# Substitutions in an antibody against a Mesorhizobium DUF982 protein

A histidine in a target loop lay against a cluster of light-chain residues in the starting antibody Fv. The target, a DUF982 domain-containing protein from an unclassified Mesorhizobium, also presented arginines and leucines on its helices.

Target: MRSKRFRKPVVVQPGRIDRDRVVASVFDAADVLLHEWPRPHSPMRRRALEACLAVLRDQKPPRIARQAFVTAAKDARILLRDPG

Starting Fv: VH: EVQLVQSGAEVKKPGESLKISCKGSGYILPIPYDGWVRQMPGKGLEWMGYIGLNTGRTRYSEKFKVQVTISADKSISTAYLQWSSLKASDTAMYYCARNGEGGGLLDVLAVWGQGTLVTVSS VL: DIVMTQTPLSLSVTPGQPASISCRSSQSLLGSDGYTYLHWYLQKPGQSPQLLIYEVSNRFSGVPDRFSGSGSGTDFTLKISRVEAEDVGVYYCMQKLGYLATFGQGTKVEIK

Co-folded model of the target and the binder:
Amino acid sequence: MRSKRFRKPVVVQPGRIDRDRVVASVFDAADVLLHEWPRPHSPMRRRALEACLAVLRDQKPPRIARQAFVTAAKDARILLRDPG
Amino acid sequence: EVQLVQSGAEVKKPGESLKISCKGSGYILPIPYDGWVRQMPGKGLEWMGYIGLNTGRTRYSEKFKVQVTISADKSISTAYLQWSSLKASDTAMYYCARNGEGGGLLDVLAVWGQGTLVTVSS
Amino acid sequence: DIVMTQTPLSLSVTPGQPASISCRSSQSLLGSDGYTYLHWYLQKPGQSPQLLIYEVSNRFSGVPDRFSGSGSGTDFTLKISRVEAEDVGVYYCMQKLGYLATFGQGTKVEIK
């Protein structure tokens, strides 16, 4: 049933210091990757987007997208919190 | 099949407002973005800006930043292009386009609407 | 702003002959992810633009293999190995390295 939610959310700061984004689902992750990423051509971003799409197609569990998103966020230096 | 259907042609007078629409269907990715492109009569394509449908996040080219408003209603997969006060120079064909799905197409405007002709004359 | 310059602006071709369209960008379109963000579109008479080639050389689904793209950095080429009547229209290169895209001026291809 669906929920493409993460067990534990990830918090990122893609832009301004006072605009944190809580990423609690594959939808939230894909949204940040597509529309709010610091640079659309950043390393790891495309891989994370493909992981999100695989989950949306029910080919992979949500944790695969979460892991790819965290890796991309670390690389882009926008990760604030990852409680695991 | 992914499709974009735009609202019908418009004939307006200078100073009138207008809001045209672009509705998507068949899209598996629930957070697409739409770009808007202007083509003046007999001229080339001009990028106007885009909107992420889920967040409503917009980005405008500098030329169009104060001339139009781009908005969306994600519940019906629809983006809008809006003028508060049309000018004769706004007479053009307006296309919407949406990103593709997978295979490197997530950053590429792969799906295009049929266009909306806007004519502004006295 | 990234400026895209196409040459020629108009091209008249005998059916069955090759055609070549050049596109130059004012700065490199190579992203830090190793991909190059240059795309080609065709607008046939009376129609919406349609994607032909994405990321320099990848043909979009349904595009005949007589269309090919090449280039790197700032210099790109679209080639049609044998022009057919259905290939008439205006060809545009487009960059989208960031969030703001830019089109070239267009190249009108006609049959002689």

All structures and binding effects were computed, not measured, and may be mistaken. Numbering runs sequentially along each chain, making that histidine target His41.

## Heavy-chain p.Gly103Tyr/p.Leu106Lys

Against this mutant, the starting design had a large advantage in predicted binding. Heavy-chain Leu106 had rested on target Leu49, while heavy-chain Gly103 grazed target Glu50. The mutant could not be placed reliably, perhaps because of added bulk or a charge beside a nonpolar surface.

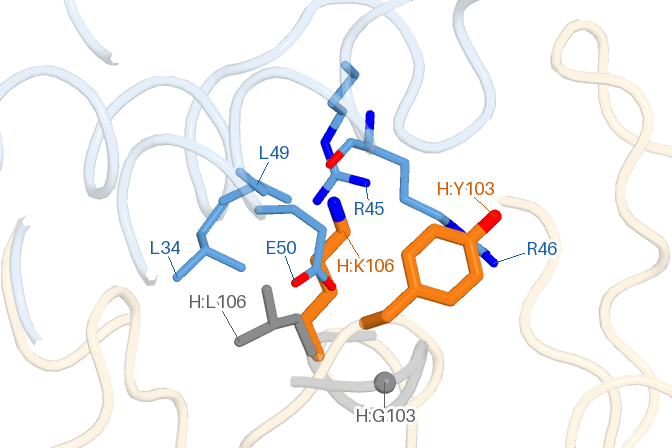
Heavy-chain p.Gly103Tyr/p.Leu106Lys overlaid on the earlier pose, with old side chains gray, new ones orange and target residues, including Leu49 and Glu50, blue. Here and below, any dashes link polar atoms that lie close in one sampled model; only those that persist from model to model count as bonds in the text.

## Heavy-chain p.Ile28Tyr/p.Arg57Gln

This mutant was predicted to bind less strongly than the current lead, still the starting design. Heavy-chain position 28 made no lasting contact either way, and heavy-chain position 57 lost a marginal one with target His35. Light-chain contacts increased, leaving the decline largely unexplained.

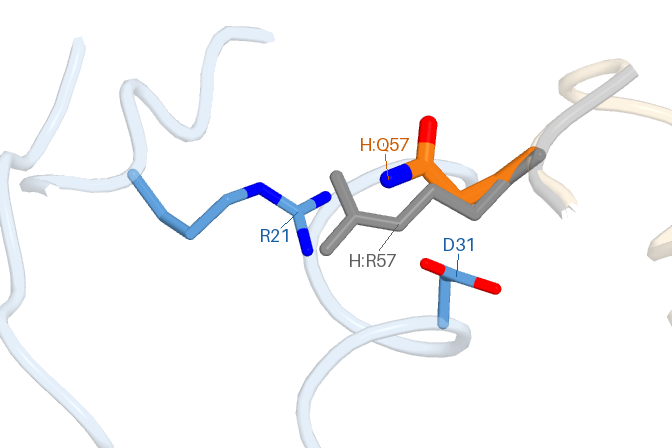
Heavy-chain p.Arg57Gln in the new pose, near target Arg21 and Asp31.

## Heavy-chain p.Ile31Thr/light-chain p.Tyr35Arg

With these substitutions, the antibody was expected to bind far worse. Heavy-chain Ile31 had covered target Ala30 and Leu34, and light-chain Tyr35 had lain against target Arg46. No dependable pose emerged; reduced hydrophobic contact and repulsion between arginines were plausible causes.

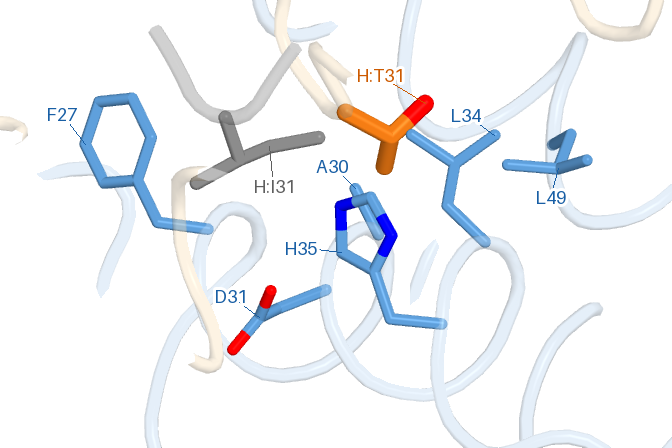
Heavy-chain p.Ile31Thr overlaid on the earlier pose, near target Ala30 and Leu34.

## Heavy-chain p.Leu29Ile/light-chain p.Tyr35Trp

The binding prediction favored the current lead over this mutant. Light-chain Trp35 met target Arg46 as tyrosine had, and neither residue at heavy-chain position 29 engaged the target steadily. The contacts offered no clear reason.

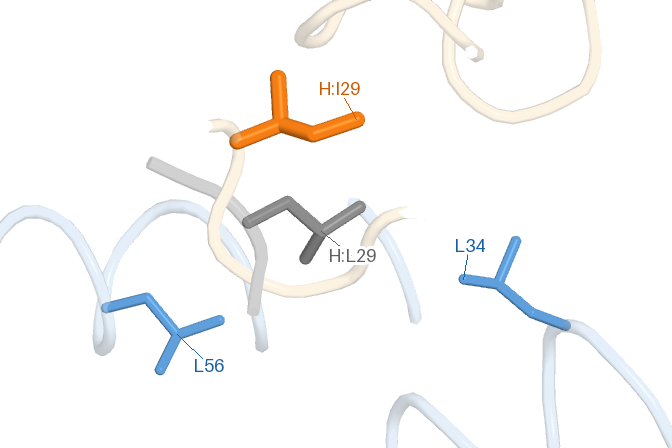
Heavy-chain p.Leu29Ile with target Leu34 and Leu56.

## Heavy-chain p.Asp107Gly/light-chain p.Asp33Tyr

Computed binding was much weaker than the current lead's. Heavy-chain Asp107 had formed a salt bridge with target Arg45, and light-chain Asp33 a backbone hydrogen bond with target His41. The mutant's placement was uncertain, possibly because this basic patch needed acidic partners.

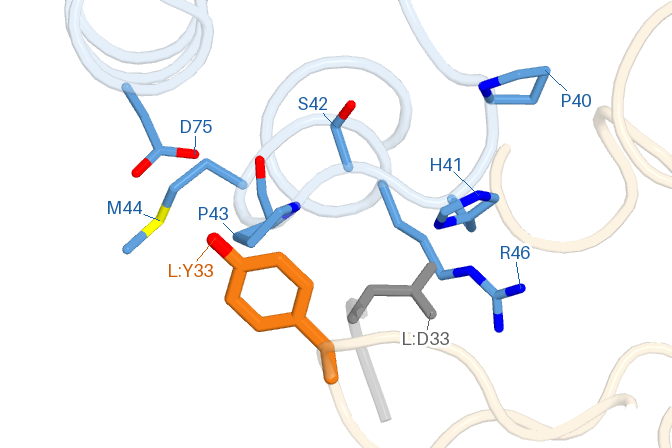
Light-chain p.Asp33Tyr overlaid on the earlier pose, near target His41 and Arg46.

## Heavy-chain p.Ile28Lys/p.Ile31Leu

Making these substitutions was predicted to worsen binding. Heavy-chain Leu31 lost isoleucine's contacts with target Ala30 and Leu34, while heavy-chain position 28 stayed unengaged. Neighbors gained contacts, but side-chain shape may have mattered even between two isomers.

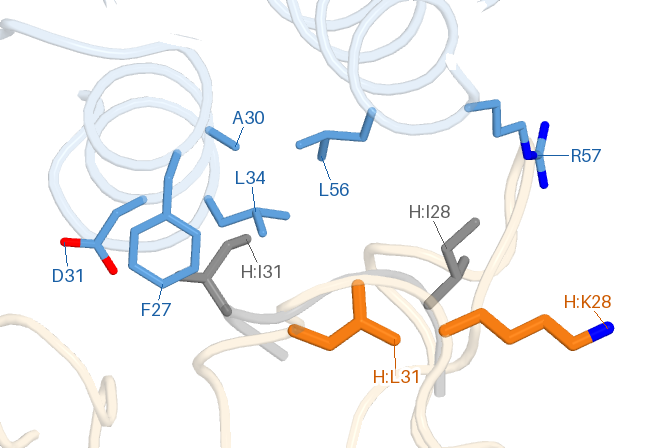
Heavy-chain p.Ile28Lys/p.Ile31Leu with target Ala30, Leu34 and Leu56.

## Heavy-chain p.Pro30Leu/light-chain p.Ser32Met

Against the current lead, the predicted advantage went to the mutant. Heavy-chain Leu30 reached target Leu53, Leu56 and Arg57, where proline had met only Leu56. Light-chain Met32 lay against target Pro40 and, through its backbone, hydrogen-bonded to the target His41 backbone, serine's former partner.

The pose shifted, bringing heavy-chain Thr55 onto target Phe27 and breaking hydrogen bonds to the backbones of target His35 and Trp37. Broader nonpolar contact probably outweighed those losses, though neither substitution was tested alone. Both were carried forward in the new lead.

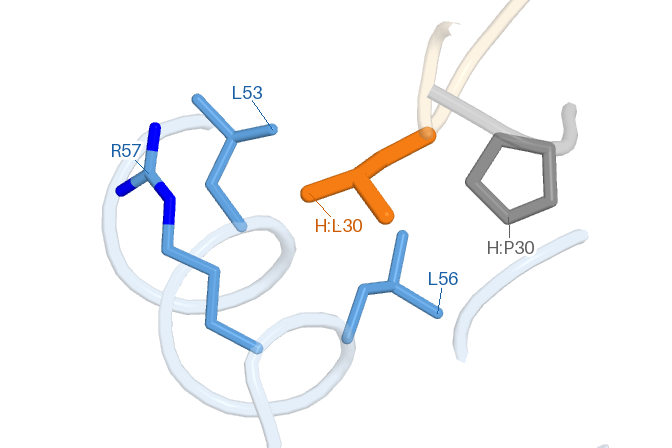
Heavy-chain p.Pro30Leu in the new pose, with target Leu53, Leu56 and Arg57.

## Heavy-chain p.Tyr33Leu/light-chain p.Gly98Gln

This mutant was modelled as binding less strongly than the new lead. Heavy-chain Leu33 kept target His35 but lost Leu34, and light-chain position 98 traded faint contacts with those residues for one with target Arg39. The pose moved, shedding heavy-chain packing that new hydrogen bonds apparently did not replace.

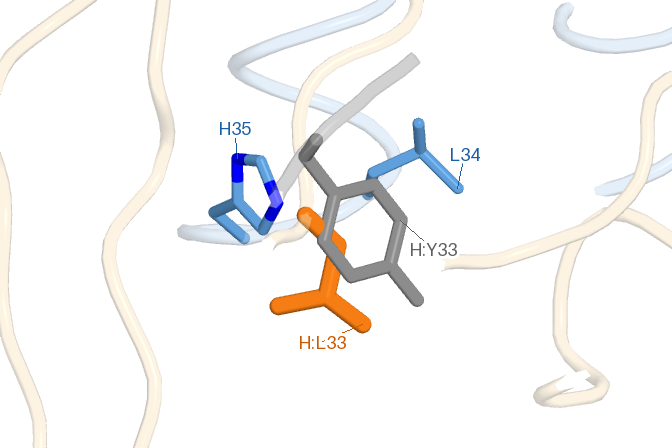
Heavy-chain p.Tyr33Leu with target Leu34 and His35.

## Light-chain p.Met32Ser/p.Leu97Tyr

With this pair, binding was expected to be worse. Both positions still hydrogen-bonded to target His41, but light-chain Ser32 gave up target Pro40, and light-chain Tyr97 leaned on target His41 instead of Arg39. A salt bridge from heavy-chain Asp107 to target Arg46 also disappeared, so several losses could have contributed.

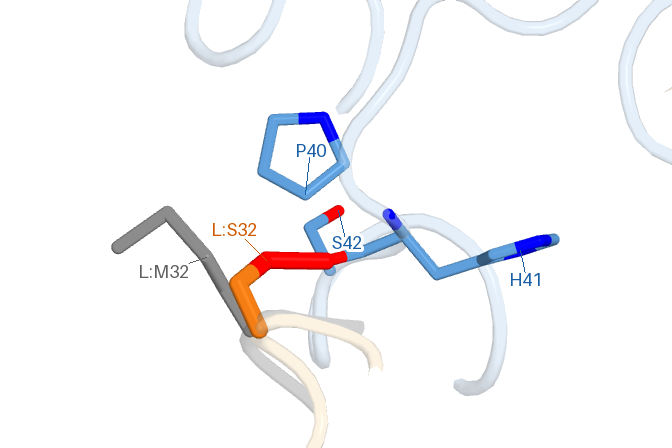
Light-chain p.Met32Ser with target Pro40, His41 and Ser42.

## Heavy-chain p.Leu30Met/light-chain p.Asp33Leu

In computed binding, the current lead held a wide advantage. Heavy-chain Leu30 had touched target Leu53, Leu56 and Arg57, and light-chain Asp33 target His41 and Pro43. No reliable pose was found, as with the earlier replacement of this aspartate, suggesting that its small size or charge mattered.

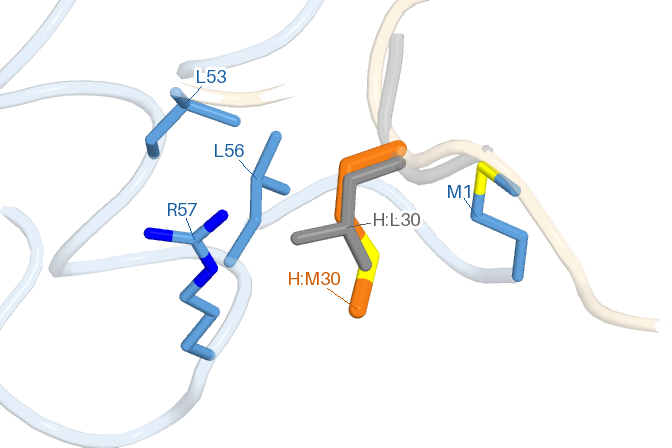
Heavy-chain p.Leu30Met with target Leu53, Leu56 and Arg57.

## Heavy-chain p.Ile28Thr/light-chain p.Met32Ser

The mutant's predicted binding fell below the current lead's. Heavy-chain position 28 remained unengaged, light-chain Ser32 again lacked the target Pro40 contact, and heavy-chain Leu30 slipped off target Leu53. This pointed toward a role for methionine without isolating it.

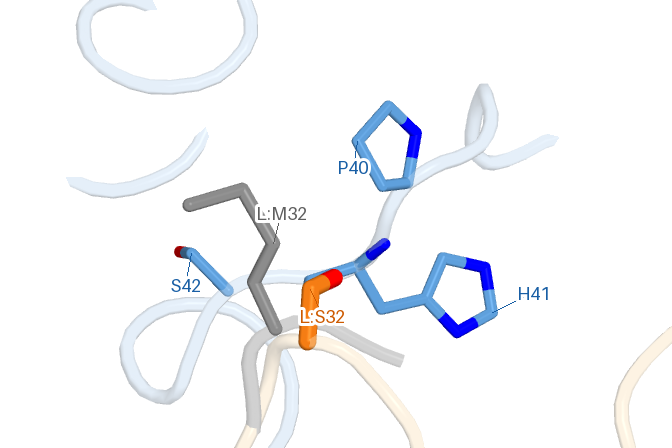
Light-chain p.Met32Ser beside target Pro40, His41 and Ser42.

## Heavy-chain p.Thr55Ile/light-chain p.Gly31Tyr

Introducing these substitutions made modelled binding far worse. Yet heavy-chain Ile55 kept target Phe27 and added Asp31, while light-chain Tyr31 hydrogen-bonded to target Arg39, in a loop glycine had only skimmed. A lost hydrogen bond between light-chain Lys96 and target His35 hardly explained so large a drop.

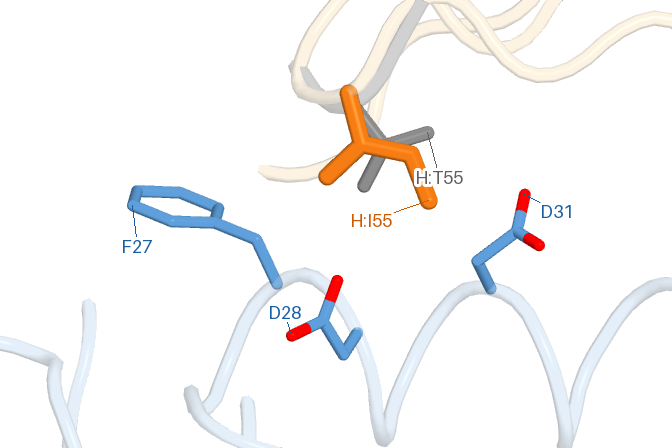
Heavy-chain p.Thr55Ile with target Phe27, Asp28 and Asp31.

## Light-chain p.Met32Ser/p.Tyr35Asp

The predicted comparison went heavily to the current lead. The side chains that had covered target Pro40 and Arg46 were both shortened, and no trustworthy pose resulted. An acid near the arginine seemingly could not make up for the lost packing.

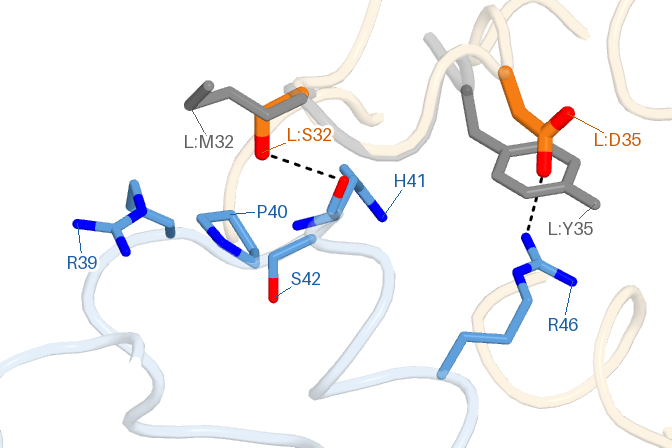
Light-chain p.Met32Ser/p.Tyr35Asp with target Pro40, His41 and Arg46.

## Heavy-chain p.Tyr50His/p.Glu101Met

This mutant was computed to bind far less strongly than the current lead. Heavy-chain His50 hydrogen-bonded to target His35 instead of Asp31, and heavy-chain Met101 lost glutamate's glancing contacts with target Leu53 and Arg57. Light-chain hydrogen bonds to target His35 vanished too, suggesting a disturbed polar network.

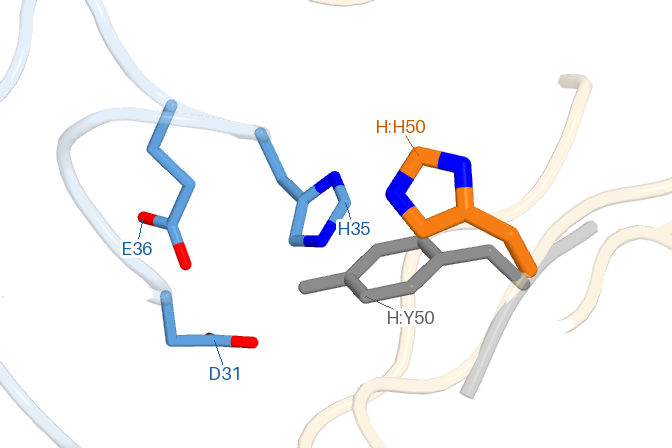
Heavy-chain p.Tyr50His with target Asp31, His35 and Glu36.

## Heavy-chain p.Tyr50Ala/light-chain p.Ser28Val

With these changes, much poorer binding was predicted. Heavy-chain Ala50 lost tyrosine's contacts with target Asp31 and His35, and heavy-chain Asp107 lost its salt bridge to target Arg46. Light-chain position 28 had no stable contact before or after, making the missing tyrosine the likelier cause.

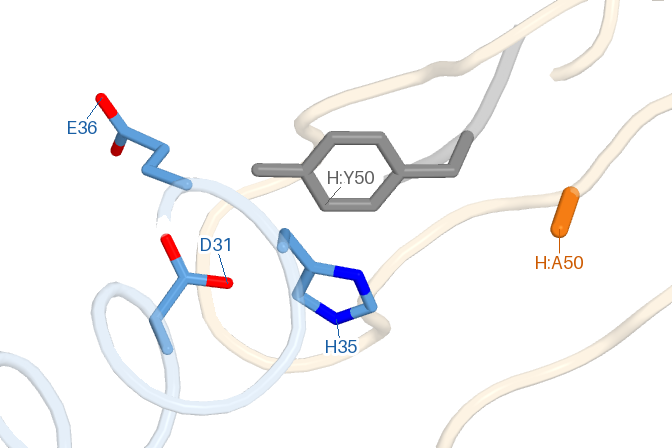
Heavy-chain p.Tyr50Ala with target Asp31, His35 and Glu36.

## Heavy-chain p.Gly52Ser/light-chain p.Tyr99Trp

Compared with the current lead, this mutant had the advantage in predicted binding. Heavy-chain Ser52 hydrogen-bonded to target Asp31, which glycine had scarcely reached, and heavy-chain Thr55 joined it. Light-chain Trp99 preserved tyrosine's packing and backbone hydrogen bond with target His35. Hydroxyls suit a carboxylate and plausibly helped, although the two substitutions' effects could not be separated. Both were kept.

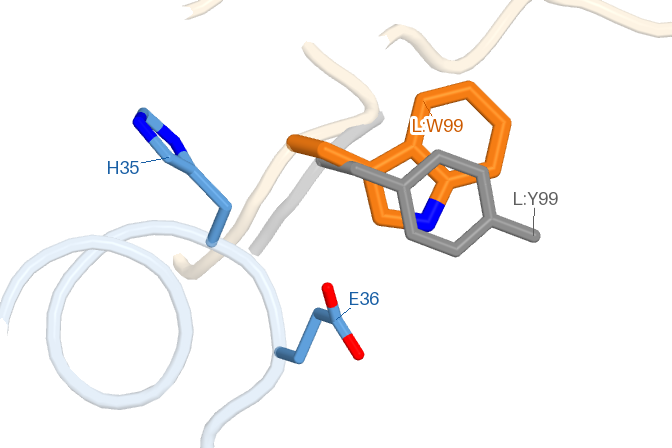
Light-chain p.Tyr99Trp with target His35 and Glu36.

## The resulting antibody

The best design combined heavy-chain p.Pro30Leu/p.Gly52Ser with light-chain p.Ser32Met/p.Tyr99Trp. Its interface was modelled confidently, and its predicted binding far exceeded the starting design's.

Final Fv: VH: EVQLVQSGAEVKKPGESLKISCKGSGYILLIPYDGWVRQMPGKGLEWMGYISLNTGRTRYSEKFKVQVTISADKSISTAYLQWSSLKASDTAMYYCARNGEGGGLLDVLAVWGQGTLVTVSS VL: DIVMTQTPLSLSVTPGQPASISCRSSQSLLGMDGYTYLHWYLQKPGQSPQLLIYEVSNRFSGVPDRFSGSGSGTDFTLKISRVEAEDVGVYYCMQKLGWLATFGQGTKVEIK

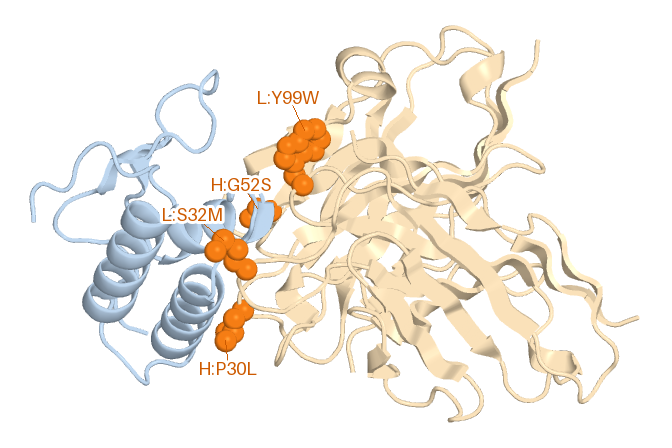
The final complex, with the target pale blue, the antibody pale orange and the substituted side chains as orange spheres.

## What this target wants from a binder

Because substitutions came in pairs, these preferences are inferences. Along the target's helices, the predictions favored hydrophobic heavy-chain residues: Leu30, Ile31 and Leu106 over target Ala30, Leu49, Leu53 and Leu56. Around target His35, they favored aromatic rings from heavy-chain Tyr33 and Tyr50 and light-chain Trp99. Target Asp31 was best served by the small hydroxyl-bearing heavy-chain Ser52 and Thr55.

At the target's His41 loop, they favored backbone hydrogen bonds, with light-chain Met32 against target Pro40. Target Arg45 and Arg46 called for acids, namely heavy-chain Asp107 and light-chain Asp33 and Glu55, alongside light-chain Tyr35.

The predictions disfavored mutants that removed either aspartate, replaced heavy-chain Tyr50, or put polar or charged residues at heavy-chain positions 31 and 106. Even conservative swaps and added contacts did not guarantee better computed binding.